Designing a minibinder against a DsrE/DsrF-like protein

The target is a DsrE/DsrF-like family protein from Psittacicella.

Target sequence: MKLFIFRHSALSFQIQENLLRLEVYIQSLIASGQEPKEKVLVFVENLALPLVINQNVLEFSHQVRLVALKFQELIRKYNIEMICCSRSLLEWGYATEWVVLPEDKIGVHDLFNSEKYNIEQIFV

Starting binder sequence: SEAVERFIKEHGLTPFDLVFMVLDRAEQLPDAVAAPYYEFLREFLRAMIRSSKSPRKRELLRRQLKQVSRLYREARRRAREEQQ

Folding the sequences together gives this model.
């Protein structure tokens, strides 16, 4: 599986580049008849947290909202497994109930370190 | 600070957007030259706390000020260790 880590600001070039890599990889999997949910893992931490915050709870710019909605749409559409970093939420003062994920998807990066996932490549 | 407020207004940002945008830049710089970015963020957050009318927003801003201050101290420590 490939792990995509989002840790940079939602307005950064790094986020745009990593989101493009995710989109391109998903489309390549579809074209080859594979299920994206079986090949893709996503972890959101640090400065990328706005991507998974309910946009009606905190006031973010229109630009951030567009990136977050595109990101959330990709995850939902392809049923991608995603974990939101619980430590990052605590450090930045975001409440877990503001996250658009169920609580069992709020955790630590080590959840992906098991043999269950067999991570072959990491994108940041 | 008026230049900062003008920049925010012209680009349609919020204070939370600005903090993360500037911090992302600071973390990519060498620790020895990142100090002005962290000092700017701390001053900006203090100003936002003083002007905020929302207790919830003030609490969030105070939490972010605490985190930025911690990151600044860690960056300074790393810079000193590299000089050894």
């Amino acid at each position: 599986m490939k792990l995509f880590i989002f840790r940079h600001s939602a307005l950064s070039f790094q986020i745009q580049e990593n989101l493009l890599r995710l989109e391109v990889y998903i489309q390549s999997l579809i074209a080859s008849g594979q299920e994206p949910k079986e090949k893709v893992l996503v972890f959101v931490e640090n400065l990328a947290l706005p991507l998974v915050i309910n946009q009606n709870v905190l006031e973010f710019s229109h630009q951030v909202r567009l990136v977050a909605l595109k990101f959330q749409e990709l995850i939902r559409k392809y049923n991608i497994e995603m974990i939101c970093c619980s430590r990052s939420l605590l450090e930045w003062g975001y409440a877990t109930e503001w996250v658009v994920l169920p609580e069992d998807k709020i955790g630590v990066h080590d959840l992906f370190n098991s043999e269950k996932y067999n991570i072959e490549q990491i994108f940041v | 600070s008026e230049a900062v407020e003008r920049f925010i207004k012209e680009h349609g940002l919020t204070p939370f957007d600005l903090v993360f945008m500037v911090l992302d830049r600071a973390e990519q710089l060498p620790d020895a030259v990142a100090a002005p970015y962290y000092e700017f963020l701390r001053e900006f957050l203090r100003a936002m706390i003083r002007s905020s009318k929302s207790p919830r927003k003030r609490e969030l801003l105070r939490r972010q000020l605490k985190q930025v201050s911690r990151l600044y101290r860690e960056a300074r420590r790393r810079a000193r260790e590299e000089q050894q």

Every structure and effect described here comes from a computed prediction of the interface, and none is measured.

1. What happens when the starting binder takes L23Y and L60E? Result: The predicted effect is strongly negative, and no reliable pose emerges. Originally, binder L23 in helix 2 rests against target L47 and W92, while binder L60 in helix 4 meets target L58, G93 and Y94. A bulky ring and a charge may fit these largely nonpolar surfaces poorly, though either change could be responsible. The starting design remains the current lead.

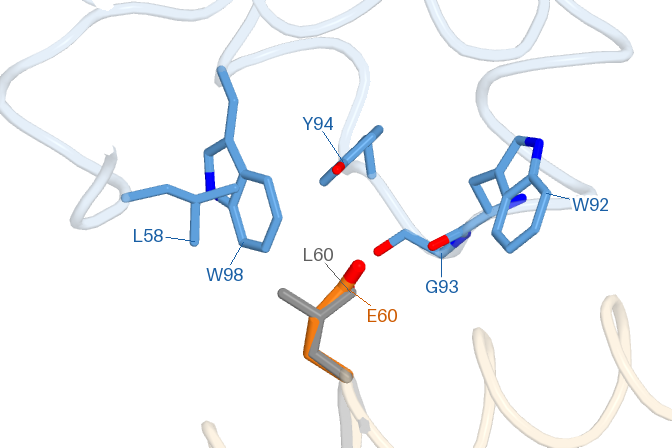
L60E is overlaid on the starting pose near target L58, G93 and Y94, with the old side chain gray, the new one orange and target residues blue. In every panel, a dashed line is a polar contact in that particular model; a bond that most other predictions lack is treated as absent in the text.

2. How does the binder fare with H11N and Q67H? Result: Predicted binding is stronger, and this design becomes the current lead. Binder position 11 keeps its backbone hydrogen bond to target Q63, and binder H67 lies against target E91 and W92, as the glutamine did. The flat histidine ring may suit the tryptophan better, but the contacts do not reveal which change helps.

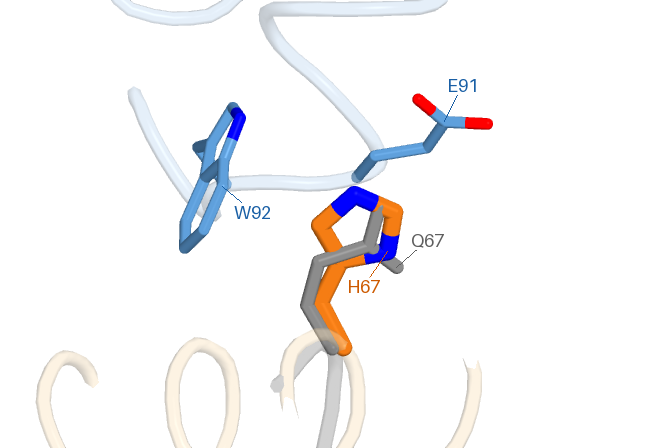
Q67H is shown beside target E91 and W92.

3. Suppose the current lead takes Q28T and H67Y: what follows? Result: Predicted binding is much weaker. The shorter binder T28 loses the hydrogen bond to target Q14 and only grazes it. Binder Y67 still meets target E91 and W92, but nearby binder Q64 loses its hydrogen bond to that tryptophan's backbone. The larger ring may be shifting helix 4.

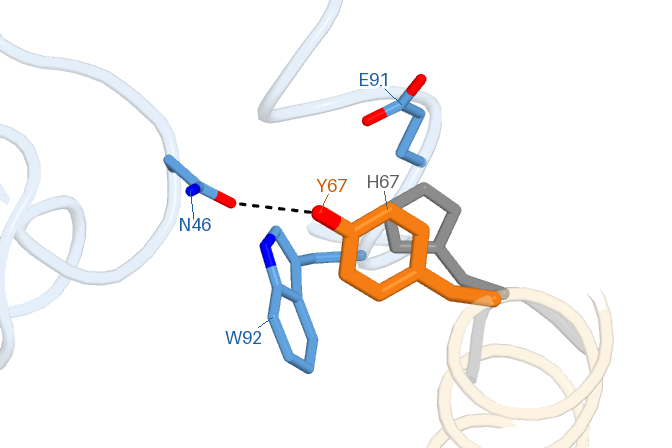
H67Y appears with target N46, E91 and W92.

4. What about D17V together with V68A? Result: The predicted effect is sharply negative, leaving the binder's placement uncertain. In the current lead, D17 hydrogen-bonds to both the backbone and the side chain of target S61, and binder V68 touches target W92. A valine side chain cannot make those bonds, and alanine offers the tryptophan less surface, so both changes could plausibly hurt.

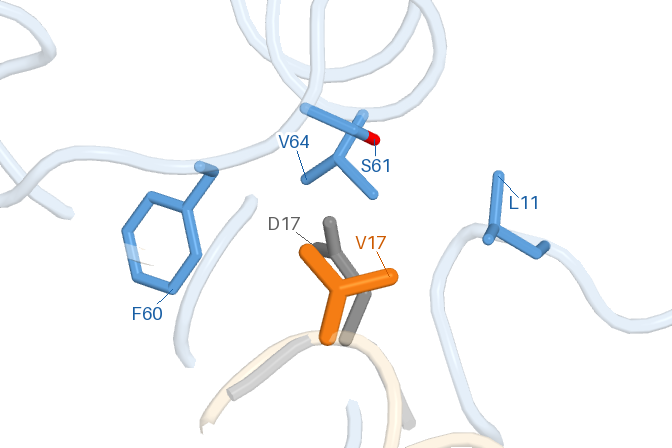
D17V is overlaid on the earlier pose among target L11, F60, S61 and V64.

5. What comes of reversing two binder charges with E27K and R63E? Result: This design is predicted to bind far more weakly. Binder position 27 still only brushes target N46 and L47, and binder position 63 stays against target G93, so these contacts explain little. Elsewhere, binder L60 and Q64 lose interactions with target G93 and the backbone of target W92, respectively, suggesting a shift along helix 4.

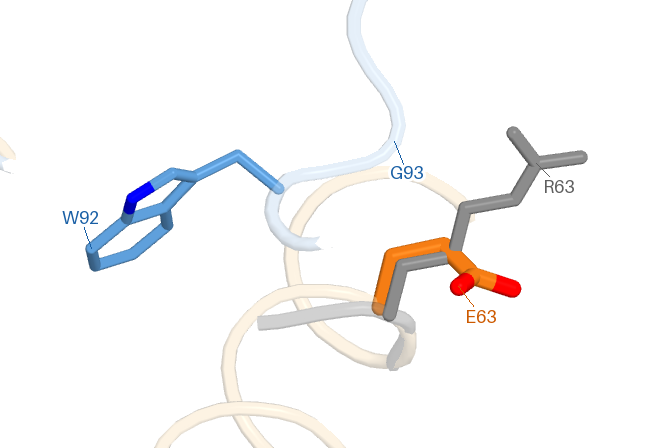
R63E is drawn next to target W92 and G93.

6. How do T14I, F16Y, Q64E and R70W act together? Result: Their predicted effect is strongly negative. Binder I14, in a loop, trades contact with target E59 for target S61, and binder Y16 gains a hydrogen bond to target Y94. However, binder W70 gives up the salt bridge to target E91, and binder E64 loses the hydrogen bond to the backbone of target W92, perhaps because glutamate lacks glutamine's donor group. These losses may outweigh the new bond.

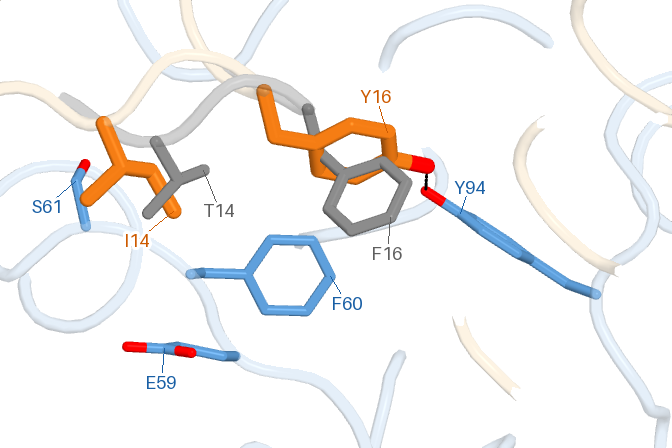
T14I and F16Y are shown with target E59, F60, S61 and Y94.

7. Where do L23D and R56M take the binder? Result: Predicted binding drops steeply, with no dependable pose to inspect. Aspartate puts a charge where binder L23 covered target L47 and W92, and burying a charge is generally costly. Methionine replaces binder R56, which lay against target W98, a ring well suited to a positive partner. Either change could account for the drop.

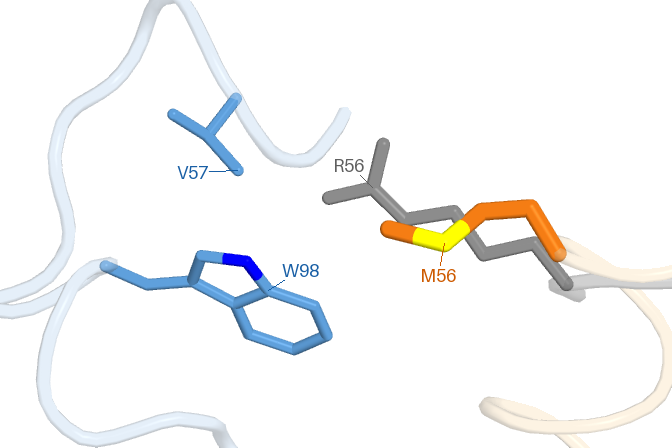
R56M is superimposed on the earlier pose beside target V57 and W98.

8. What should we expect from D24N, R56Q, L60K and R70Q? Result: The predicted effect is heavily negative, and the complex cannot be placed with confidence. All four binder residues had target partners: D24 hydrogen-bonded to H8 and the S9 backbone, R56 touched W98, L60 met L58, G93 and Y94, and R70 paired with E91. With so much disturbed, no single cause stands out.

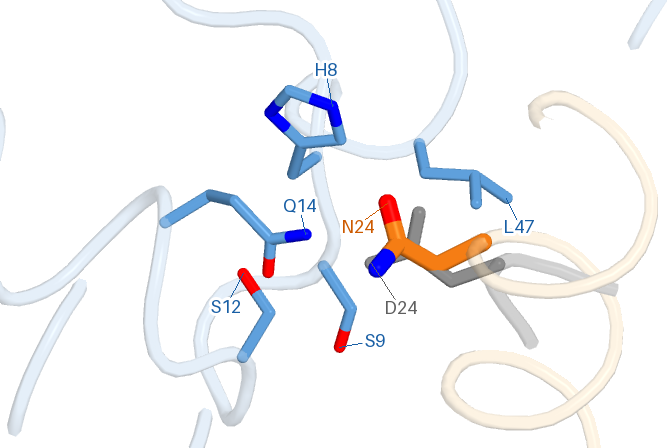
D24N is seen among target H8, S9, S12, Q14 and L47.

9. And if the binder carries F20H, E27Q, L45S and L60V? Result: Much weaker binding is predicted. Binder H20 keeps the phenylalanine's contacts with target L47, P50 and W92 and hydrogen-bonds to target Y94, while binder V60 meets target Y94 and W98. Binder Q27 and S45 make little or no contact. Binder V68 and L71 both come away from target W92. A polar ring may be a poor match for the hydrophobic patch, although this design does not isolate it.

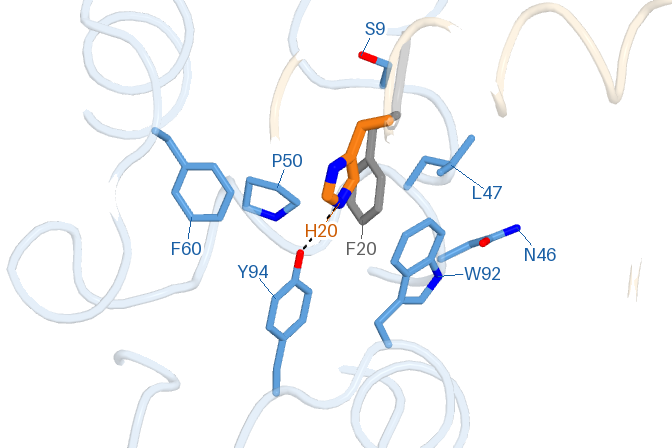
F20H is pictured with target L47, P50, W92 and Y94.

10. What do F20L and L23K do to the current lead? Result: They have a large negative predicted effect and yield no trustworthy pose. Binder F20 and L23 sit about a helical turn apart and both cover target L47 and W92. Removing the aromatic ring while adding a neighboring charge probably spoils that shared hydrophobic surface.

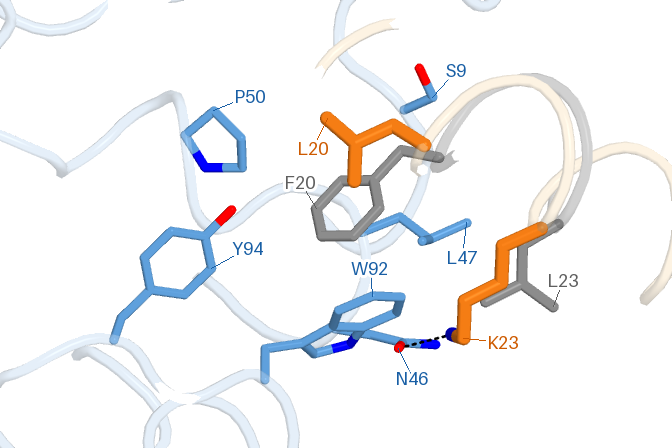
F20L and L23K appear near target L47, P50, W92 and Y94.

11. How does a design with D17E, L18F, F20H and E39Q compare? Result: Its predicted binding is far weaker. Binder E17 keeps the hydrogen bonds to target S61 and also reaches target F60 and V64, while binder positions 18 and 39 have no lasting target contact. Binder H20 now touches only target L47, leaving P50, W92 and Y94. That retreat makes F20H the likeliest cause.

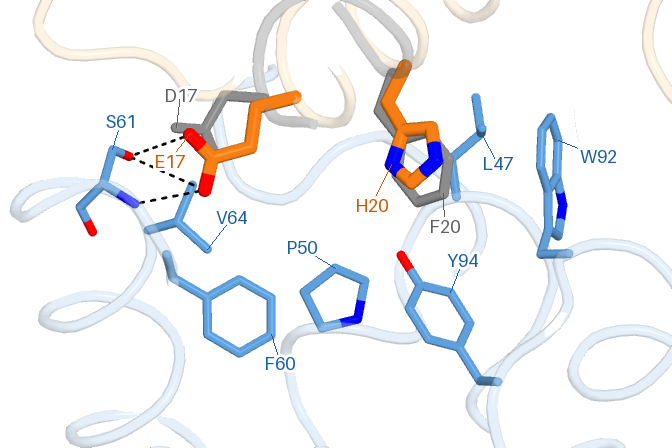
F20H and D17E are drawn with target L47, P50, S61, V64, W92 and Y94.

12. What is the effect of pairing E27D with R70M? Result: The predicted effect is negative, though milder than the earlier setbacks. Binder D27 loses even the faint contact with target N46 and L47, and neutral binder M70 cannot keep the salt bridge to target E91. Binder L60 also slips away from target G93 and Y94, so a looser helix 4 may contribute.

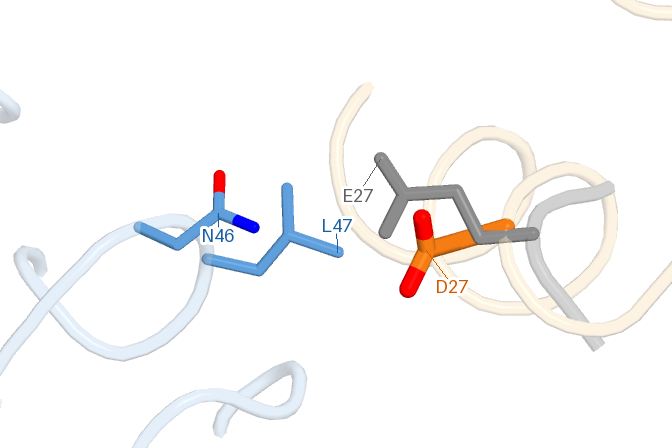
E27D is shown alongside target N46 and L47.

13. What follows from L13A and R56Q? Result: Predicted binding falls a long way, and the pose is unresolved. Binder L13, in a loop, only skimmed target L11 and S61, though it might support the binder's own fold. Binder R56 rested on target W98. Each design replacing that arginine has lacked a reliable pose, which suggests it matters, but other changes have always come with it.

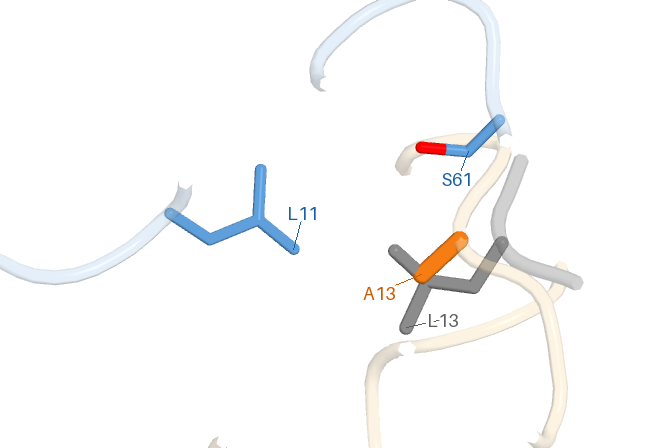
L13A appears beside target L11 and S61.

14. What happens with just D17E and L60V? Result: The predicted effect is positive, and both changes join the current lead. The longer binder E17 keeps the hydrogen bond to the backbone of target S61 and extends to target V64. Binder V60 retains target L58 and Y94 while exchanging G93 for W98. New hydrogen bonds link binder D24 to target S9, binder E27 to target N46, and binder R56 to the backbone of target V57, although binder Q28 loses its bond to target Q14. Each change appeared earlier alongside F20H, which adds to the suspicion that F20H drove those losses.

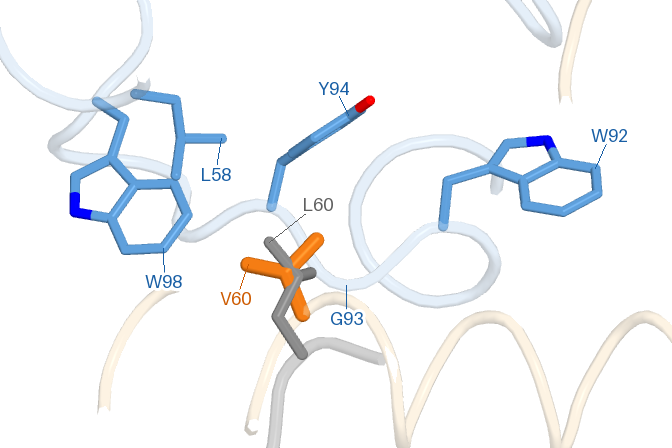
L60V is seen among target L58, G93, Y94 and W98.

15. How does this binder respond to L23A, D24H, K57A and R63K? Result: Stronger binding is predicted, making this design the current lead. Binder H24 gives up the aspartate's hydrogen bonds to target H8 and S9, but lies against both, reaches target S12 and bonds to target Q14. Binder A23 keeps target L47 and releases W92. Binder K63 stays on target G93, and binder position 57 remains off the interface. The histidine's reach may explain the gain, but the four changes cannot be separated.

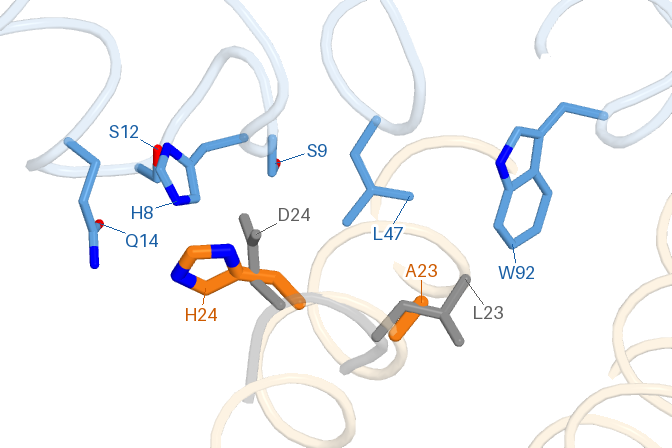
D24H and L23A are shown with target H8, S9, S12, Q14, L47 and W92.

16. What if the binder now takes F16R and E27S? Result: Predicted binding becomes much weaker. Binder R16 hydrogen-bonds to the backbone of target E59 but abandons the phenylalanine's contacts with target L58 and F60. The short binder S27 loses both the bond to target N46 and the contact with target L47, and binder R56 disengages from target V57 and L58. The new polar contacts seem too little to repay these losses.

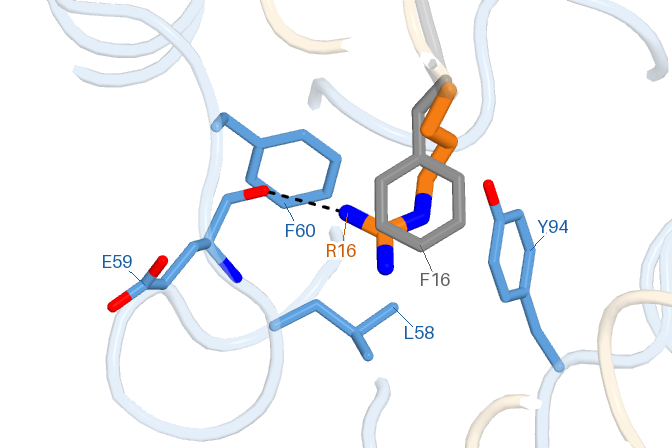
F16R is pictured near target L58, E59, F60 and Y94.

17. How do N11D and E27K play out? Result: The predicted effect is large and negative. Binder D11 loses the backbone hydrogen bond to target Q63 and hardly reaches that residue. Binder K27 still leans on target L47 but no longer bonds to target N46. Either lost bond could matter, as could the altered charges.

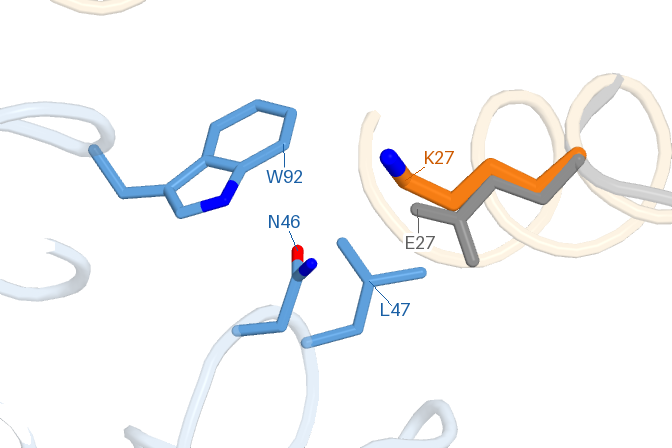
E27K is drawn with target N46, L47 and W92.

18. What do E17D and K63Y bring? Result: Predicted binding is essentially unchanged, and the current lead stays. Binder D17 leaves target V64 but gains contact with target F60 and a hydrogen bond to the side chain of target S61. Binder Y63 sits on target G93, as the lysine did. Both positions seem to allow some variety, unless opposing effects cancel.

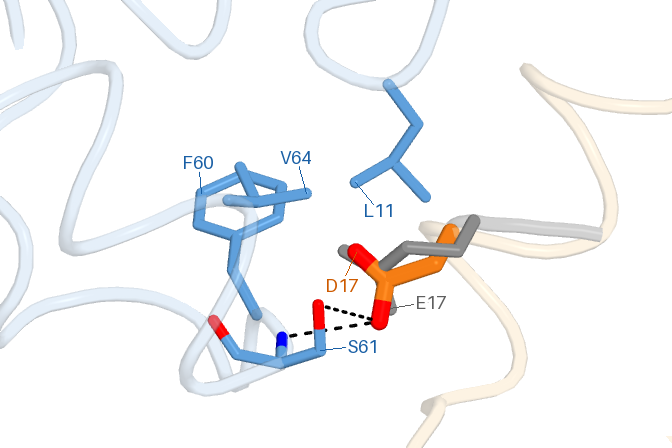
E17D appears among target L11, F60, S61 and V64.

The best design overall is design 15, which carries H11N, D17E, L23A, D24H, K57A, L60V, R63K and Q67H. Its predicted binding is far stronger than that of the starting design, and its interface is modelled with confidence.

Final binder sequence: SEAVERFIKENGLTPFELVFMVAHRAEQLPDAVAAPYYEFLREFLRAMIRSSKSPRAREVLRKQLKHVSRLYREARRRAREEQQ

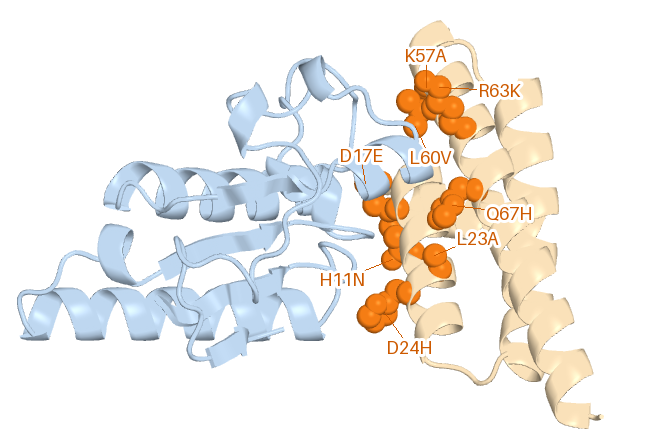
The whole final complex shows the target in pale blue and the binder in pale orange, with side chains that differ from the start as orange spheres.

What, then, does this target want from a binder? The predictions favor a hydrophobic center, built from binder helices 2 and 4, over target L47, P50, W92 and Y94. Phenylalanine is favored at binder position 20, and a small alanine suffices at 23. Binder Q64, H67, V68 and L71 gather around target W92, with Q64 bonding to its backbone. Alongside, binder F16 covers target L58 and F60, the compact binder V60 meets target L58, Y94 and W98, and binder R56 engages target V57, L58 and W98.

Around this center, the predictions favor polar residues that reach their partners: an acid at binder position 17 for target S61, histidine at binder 24 for target Q14, glutamate at binder 27 for target N46, and asparagine at binder 11 with its backbone bond to target Q63. They disfavor designs with a charge at binder positions 16, 23 or 60, tyrosine at 23 or 67, or an acid at 11, 63 or 64. Designs replacing binder F20, E27, R56 or R70 also fare poorly, although R70 is not among the final contacts. Because every design combines changes, each of these single-position preferences remains an inference.